The target is an anti-sigma factor antagonist from Dactylosporangium, with this sequence: MTIGEERDTASLFVTADAAGGDTVVLTVSGEVDYETAPELRAAVLGAIEPHPAGVVLDLAGLRFMDSSGLGVIVGGWQRAQQADVRYVLRRVPPVIAEQFEMTGLDKVFTFADDQDDASAA

Its site is mostly helical, mixing nonpolar side chains with polar and charged ones. The starting design is an 84-residue minibinder: SNKEIVKSILKKFMAYGPKTAEEAEEFLEKALEEFEDNPVIKRQLESVLKAVKSGNFDNDPDYIGEEILAALIEALKILEEENQ

This is the structural model for those sequences.
């Protein structure tokens, strides 16, 4: 099997799926840095814009994030607050959780473990 | 401590959430005055203030917030490394 051209080096993938309770789940995979942060920003803001009841960021597939990525996630939090949209993070990998703890963001964000979406109801 | 200072600034910014470049500049200038004798914090905040003043945020006011947050996060990372 031969691929005849250089691969697109965009190493971020974000999907949006509807979930119960008028909630959008954004599944984030790969790496977020200044080159890919605009894609994450567009996905997060696009999910909030229709004013769903909630947006969930599922970070299980996120392998790397720098300060640009952190800024996007916080910017989404601020936008959700302004729009009265519930903003929840879940399945945060340990390396990413360390970044939240280092910045104190672990005390600002709402986190759901794999079973706690019902806390919003 | 310097880490506690930056965490406090970050929390105030997140709760305040400036909606315009002018509000973001005012927030940063106030923080710069409050911590003027802390060179690590001052340097990071001055860098962000310069970027905000250069006017790259006309299309998305929320992007201004991301730049400030990124700079505060970088300041915390620098302080964490210096505490080694």
């Amino acid at each position: 099997m031969t691929i005849g051209e250089e691969r697109d080096t965009a190493s971020l993938f974000v999907t949006a799926d509807a979930a119960g309770g008028d909630t959008v789940v954004l599944t984030v995979s790969g790496e977020v840095d200044y080159e890919t942060a605009p894609e994450l920003r567009a996905a997060v803001l696009g999910a909030i814009e229709p004013h769903p009841a909630g947006v969930v960021l599922d970070l299980a597939g996120l392998r790397f994030m720098d300060s640009s990525g952190l800024g996007v996630i916080v910017g989404g939090w601020q936008r959700a607050q302004q729009a009265d949209v519930r903003y929840v993070l879940r399945r945060v990998p340990p390396v990413i959780a360390e970044q939240f703890e280092m910045t104190g963001l672990d005390k600002v964000f709402t986190f759901a473990d794999d079973q706690d979406d019902a806390s919003a109801a | 401590s310097n880490k506690e200072i930056v965490k406090s600034i970050l929390k105030k910014f997140m709760a305040y959430g400036p909606k315009t470049a002018e509000e973001a500049e005012e927030f940063l200038e106030k923080a710069l005055e409050e911590f003027e004798d802390n060179p690590v914090i001052k340097r990071q905040l001055e860098s962000v203030l310069k970027a905000v003043k250069s006017g790259n945020f006309d299309n998305d006011p929320d992007y201004i917030g991301e730049e400030i947050l990124a700079a505060l996060i970088e300041a915390l990372k620098i302080l964490e490394e210096e505490n080694q």

The binder's fourth helix lies along target residues S67, L70, G71 and V74, reaching R41 and R79 at one end and M102 and T103 at the other. Its first helix meets target W77, L105 and V108. All structures and effects on binding described here are computed estimates, untested by experiment.

Binder I73, in the fourth helix, rests against target S67, L70 and T103. Is I to R at position 73 likely to hurt the interaction? Yes, it is predicted to hurt. The mutant has no reliable placement on the target, probably because a long, charged side chain is a poor partner for target L70. The starting sequence remains the working design.

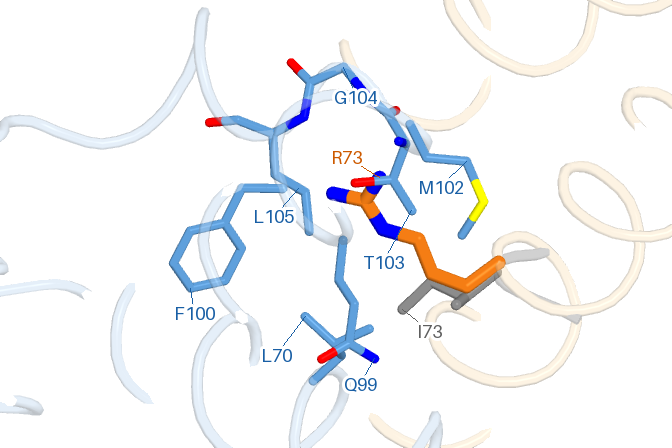
I to R at position 73 is laid onto the earlier pose, with the old side chain gray, the new one orange, and target residues including L70, M102 and T103 blue. Only one of the repeated predictions is pictured each time, with dashes for its possible hydrogen bonds; the discussion ignores those that don't recur across predictions.

How would I to T at position 73, against the same three target residues, affect complex formation? It is predicted to be disfavoured, and no dependable complex emerges, so the edit is dropped. Threonine branches like isoleucine but is shorter and carries a hydroxyl, which suggests that branching alone is not enough here.

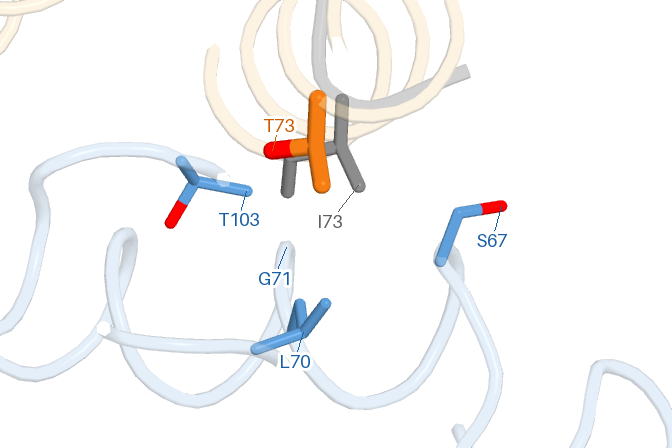
I to T at position 73 is overlaid on the earlier pose beside target S67, L70, G71 and T103.

Binder E66, also in the fourth helix, forms a salt bridge with target R41 and lies against G71 and V72. Does E to L at position 66 give a stronger binder, a weaker one or no change? The prediction is a weaker binder, with an uncertain position on the target. Leucine offers carbon for packing but cannot pair with arginine's positive charge, a likely reason for the decline. E66 stays.

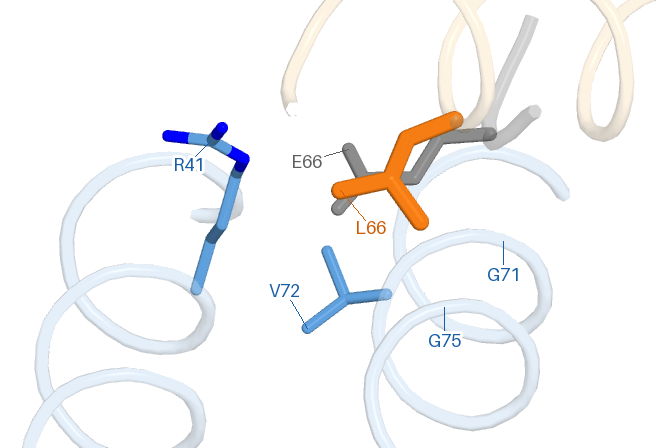
E to L at position 66 is shown with target R41, G71, V72 and G75.

Back where binder I73 meets target S67, L70 and T103, is binding increased, decreased or unchanged by I to N at position 73? Predicted binding is decreased, and the mutant finds no convincing fit. Asparagine's amide would probably give up water without finding good hydrogen-bond partners, so isoleucine is retained.

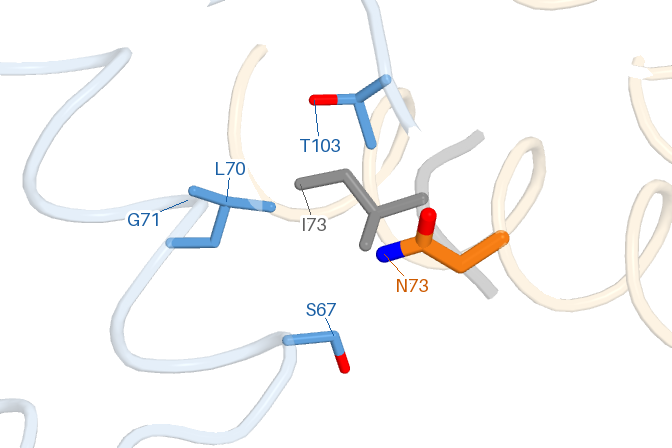
I to N at position 73 appears beside target S67, L70, G71 and T103.

Binder K7, in the first helix, only grazes target M102 and T103. Is K to R at position 7 likely to hurt? No, the modelled interaction stays about the same. Arginine donates a hydrogen bond to the backbone of target M102, but that may merely replace a bond to water. The working design keeps lysine.

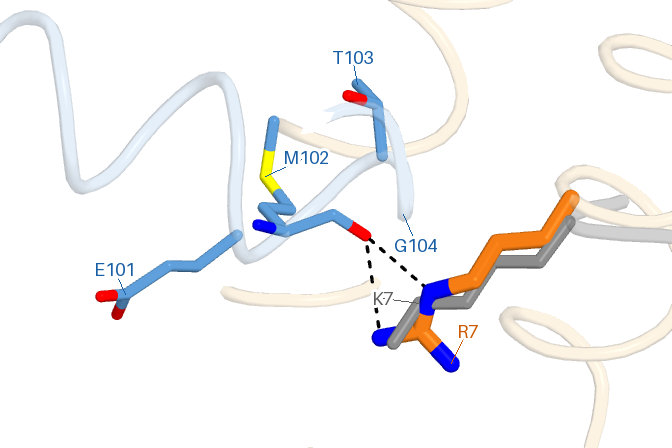
K to R at position 7 is shown near target E101, M102, T103 and G104.

Further along that helix, binder F13 brushes target Q78. What would F to S at position 13 do to complex formation? It is predicted to leave it essentially unaffected. The mutant has a backbone hydrogen bond to target Q78, and the aromatic ring appears dispensable. The edit is not carried forward.

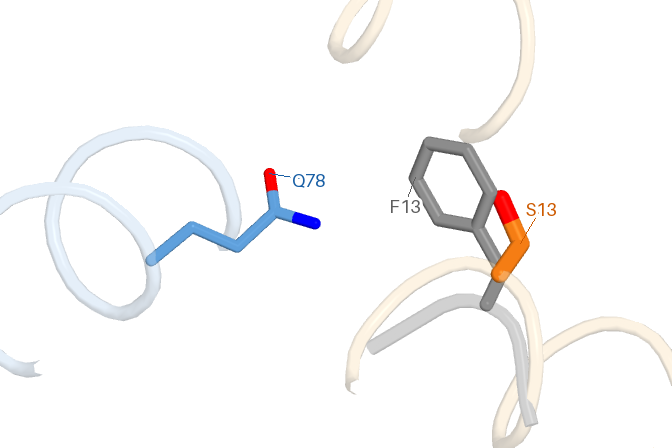
F to S at position 13 is drawn with target Q78.

Binder M14, in the first helix, nestles among target V74, W77, L105 and V108. Where does M to E at position 14 belong: stronger binder, weaker binder or no change? It is computed to be weaker, with no trustworthy bound arrangement. Burying a carboxylate in this hydrophobic pocket is probably costly, whereas flexible methionine can mould itself to the walls. M14 stays.

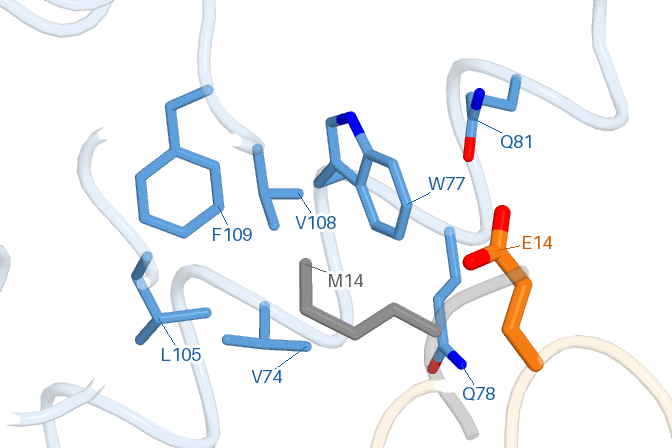
M to E at position 14 appears among target V74, W77, L105, V108 and F109.

Binder L76, in the fourth helix, leans on target T103. Does L to E at position 76 increase binding, decrease it or leave it unchanged? Binding is expected to decrease, and the mutant cannot be placed with confidence. Leucine may cover threonine's methyl group, where glutamate would bring an unpaired charge. The edit is set aside.

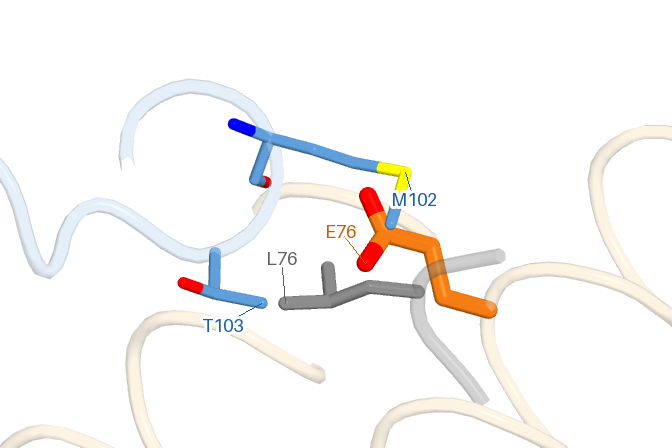
L to E at position 76 is shown beside target M102 and T103.

Given the light contact between binder F13 and target Q78, is F to L at position 13 likely to hurt? Yes, the prediction worsens and no clear binding arrangement emerges, so F13 remains. Since serine is tolerated here, losing the ring is not a sufficient reason, and the contacts leave this result unexplained.

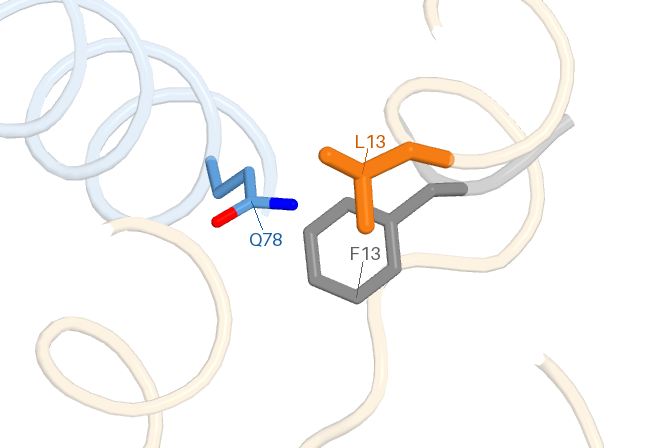
F to L at position 13 is drawn with target Q78.

How would complex formation respond to I to Y at position 73, replacing the side chain that meets target S67, L70 and T103? It is predicted to be disfavoured, again without a settled placement. Tyrosine has ample nonpolar surface, but its rigid ring may be too bulky, suggesting that shape matters alongside hydrophobicity. Isoleucine stays.

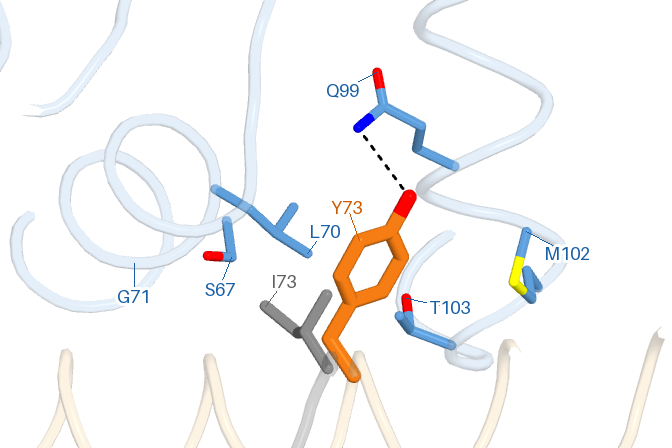
I to Y at position 73 appears with target S67, L70, Q99, M102 and T103.

One helical turn along, binder K77 lies against target M102. Does K to F at position 77 make a stronger binder, a weaker one or no change? It makes a far stronger predicted binder. Phenylalanine contacts target S67, L70, Q99, M102 and T103, although binder E66 loses its contact with target G71. The ring probably covers a largely nonpolar patch of which lysine reaches only the edge. This mutant becomes the working design.

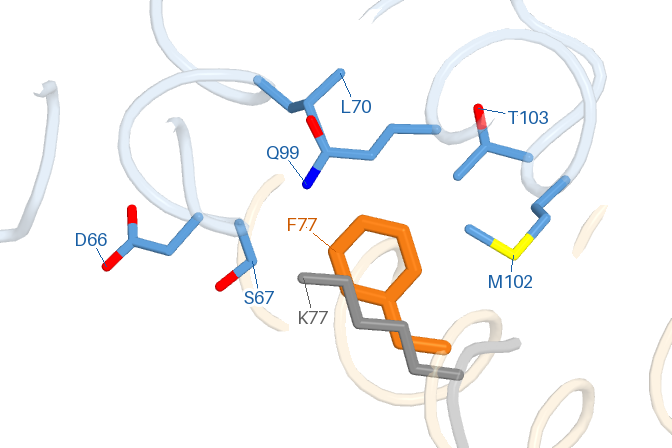
K to F at position 77 is shown among target S67, L70, Q99, M102 and T103.

Binder Y63, early in the fourth helix, rests on target R41. Is binding increased, decreased or unchanged by Y to A at position 63? Predicted binding is increased. Alanine hardly reaches R41, but binder G17 gains a backbone hydrogen bond to target Q82, binder D62 meets target L45, and binder L69 meets target G71. Removing the large ring may let the binder settle more closely elsewhere. The edit joins F77 in the working design.

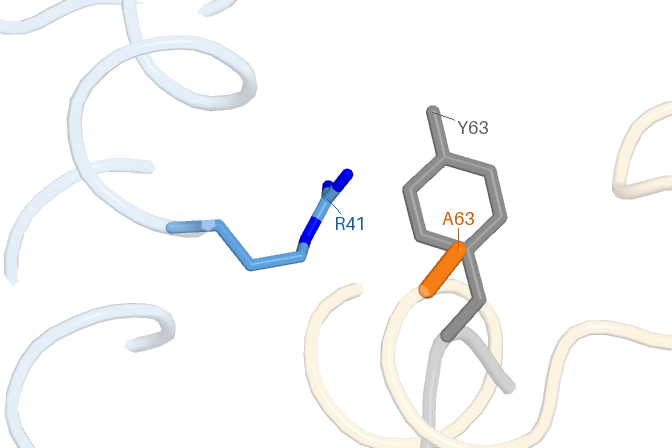
Y to A at position 63 is drawn beside target R41.

Toward the other end of that helix, binder E80 touches target M102. Is E to A at position 80 likely to hurt? Yes, it is expected to. Alanine only skims M102, while the bond from binder G17 to target Q82 and the contact of binder L69 with target G71 disappear. Glutamate's longer carbon chain may supply useful packing despite its charged tip, and E80 is kept.

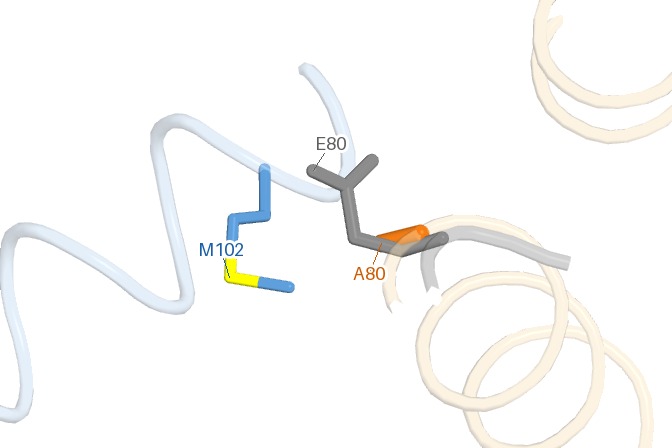
E to A at position 80 is shown with target M102.

In the working design, binder I73 sits against target S67 and L70. What does I to V at position 73 do to complex formation? It is predicted to be strongly disfavoured. Valine keeps both contacts, and binder L10 gains one with target T103. However, binder G17 and E74 lose their hydrogen bonds to target Q82 and S67, respectively, and binder D62 leaves target L45. Isoleucine's exact shape may set how the whole helix sits, consistent with every other substitution here. I73 stays.

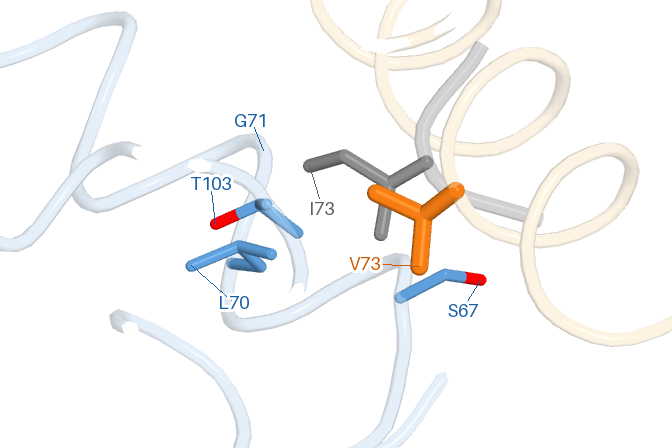
I to V at position 73 appears beside target S67, L70, G71 and T103.

Binder L10, in the first helix, now makes only glancing contact with target T103. Would you sort L to F at position 10 as stronger, weaker or no change? The modelled binder is far weaker. Phenylalanine reaches target L105, but the backbone hydrogen bond from binder G17 to target Q82 is lost. The bigger ring may push the helix out of position, though the contacts alone do not explain so large a drop. Leucine is retained.

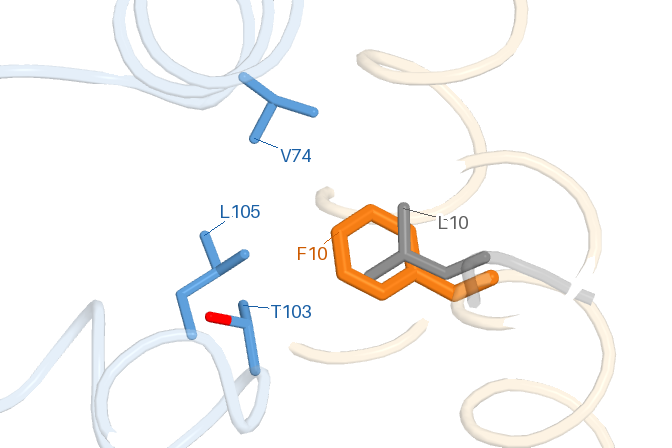
L to F at position 10 is shown near target V74, T103 and L105.

Binder L69, in the fourth helix, presses against target G71 and V74. Does L to A at position 69 increase binding, decrease it or leave it unchanged? Computed binding increases greatly. Alanine still touches V74, and the first helix gains contacts: binder L10, K11 and M14 meet target L105, V108 and F109, respectively. A smaller side chain probably lets that helix settle further onto the hydrophobic patch. The working design takes A69 alongside A63 and F77.

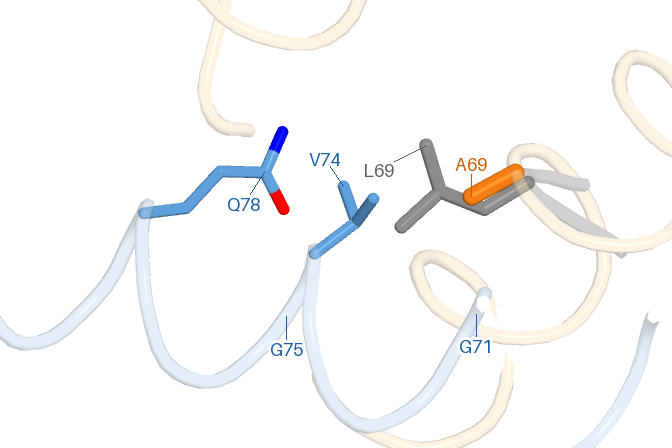
L to A at position 69 is drawn with target G71, V74, G75 and Q78.

Binder P18, in the loop after the first helix, makes a backbone hydrogen bond to target R79. Is P to I at position 18 likely to hurt? Yes, the predicted interaction suffers. Isoleucine holds no lasting contact, binder K11 leaves target V108, and binder G17 and K19 both let go of target Q82. Proline's ring probably holds the loop in a shape that presents its backbone to the target. P18 stays.

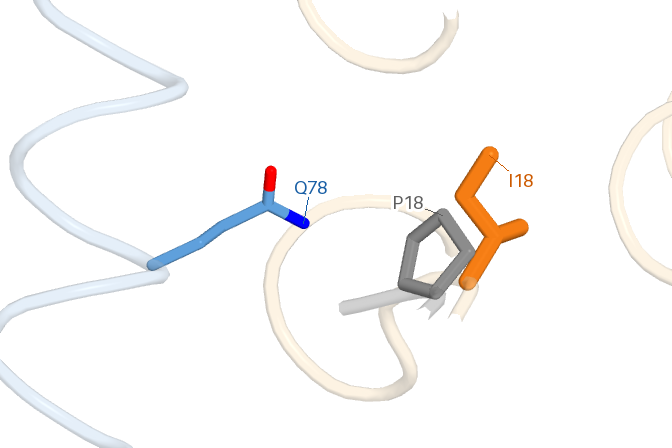
P to I at position 18 is shown near target Q78.

In the same loop, binder K19 lies against target Q82. How would K to I at position 19 affect complex formation? It is predicted to be disfavoured. Isoleucine has no consistent target partner. Binder P18 gains packing against target R79 and Q82, as does binder F77 against target Q99, but the backbone hydrogen bonds of binder G17 and P18 vanish, along with the contact between binder K11 and target V108. The branched side chain may reshape the loop, trading hydrogen bonds for less useful packing. Lysine is kept.

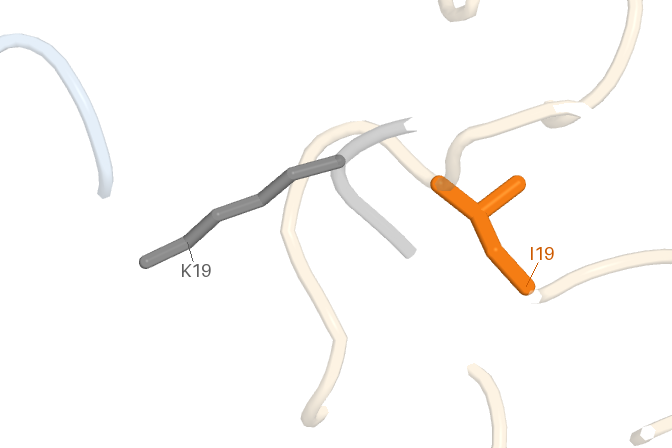
K to I at position 19 is shown with the old binder laid onto the new pose and no target residue near enough to draw.

The best design carries K to F at position 77, Y to A at position 63 and L to A at position 69. It has a confidently modelled interface and is predicted to bind far better than the start. Its sequence is: SNKEIVKSILKKFMAYGPKTAEEAEEFLEKALEEFEDNPVIKRQLESVLKAVKSGNFDNDPDAIGEEIAAALIEALFILEEENQ

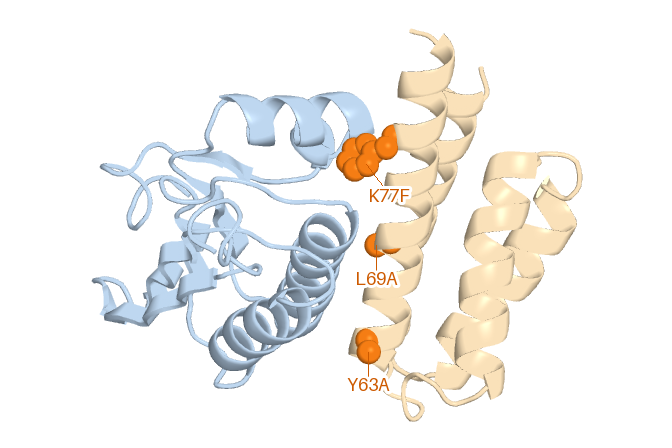
The whole final complex shows the target in pale blue and the binder in pale orange, with side chains that differ from the start as orange spheres.

Against this target, the predictions favour well-fitted hydrophobic anchors on the binder: methionine at 14 among target V74, W77, L105, V108 and F109; isoleucine at 73 against target S67, L70 and T103; leucine at 76 on target T103; and phenylalanine at 77 over target S67, L70 and M102. At binder positions 63 and 69 they favour alanine, whose small size apparently lets other contacts form.

Around those anchors, the favoured design keeps acidic D62 and E66 paired with target R79 and R41, E74 bonded to target S67, and E80 against target M102. Its loop of G17, P18 and K19 engages target R79 and Q82. The predictions tolerate arginine at binder position 7 and serine, though not leucine, at 13. They argue against putting charge at 14, 73 or 76, swapping I73 even for valine, enlarging L10, removing the charge at 66, trimming E80, or placing isoleucine at 18 or 19.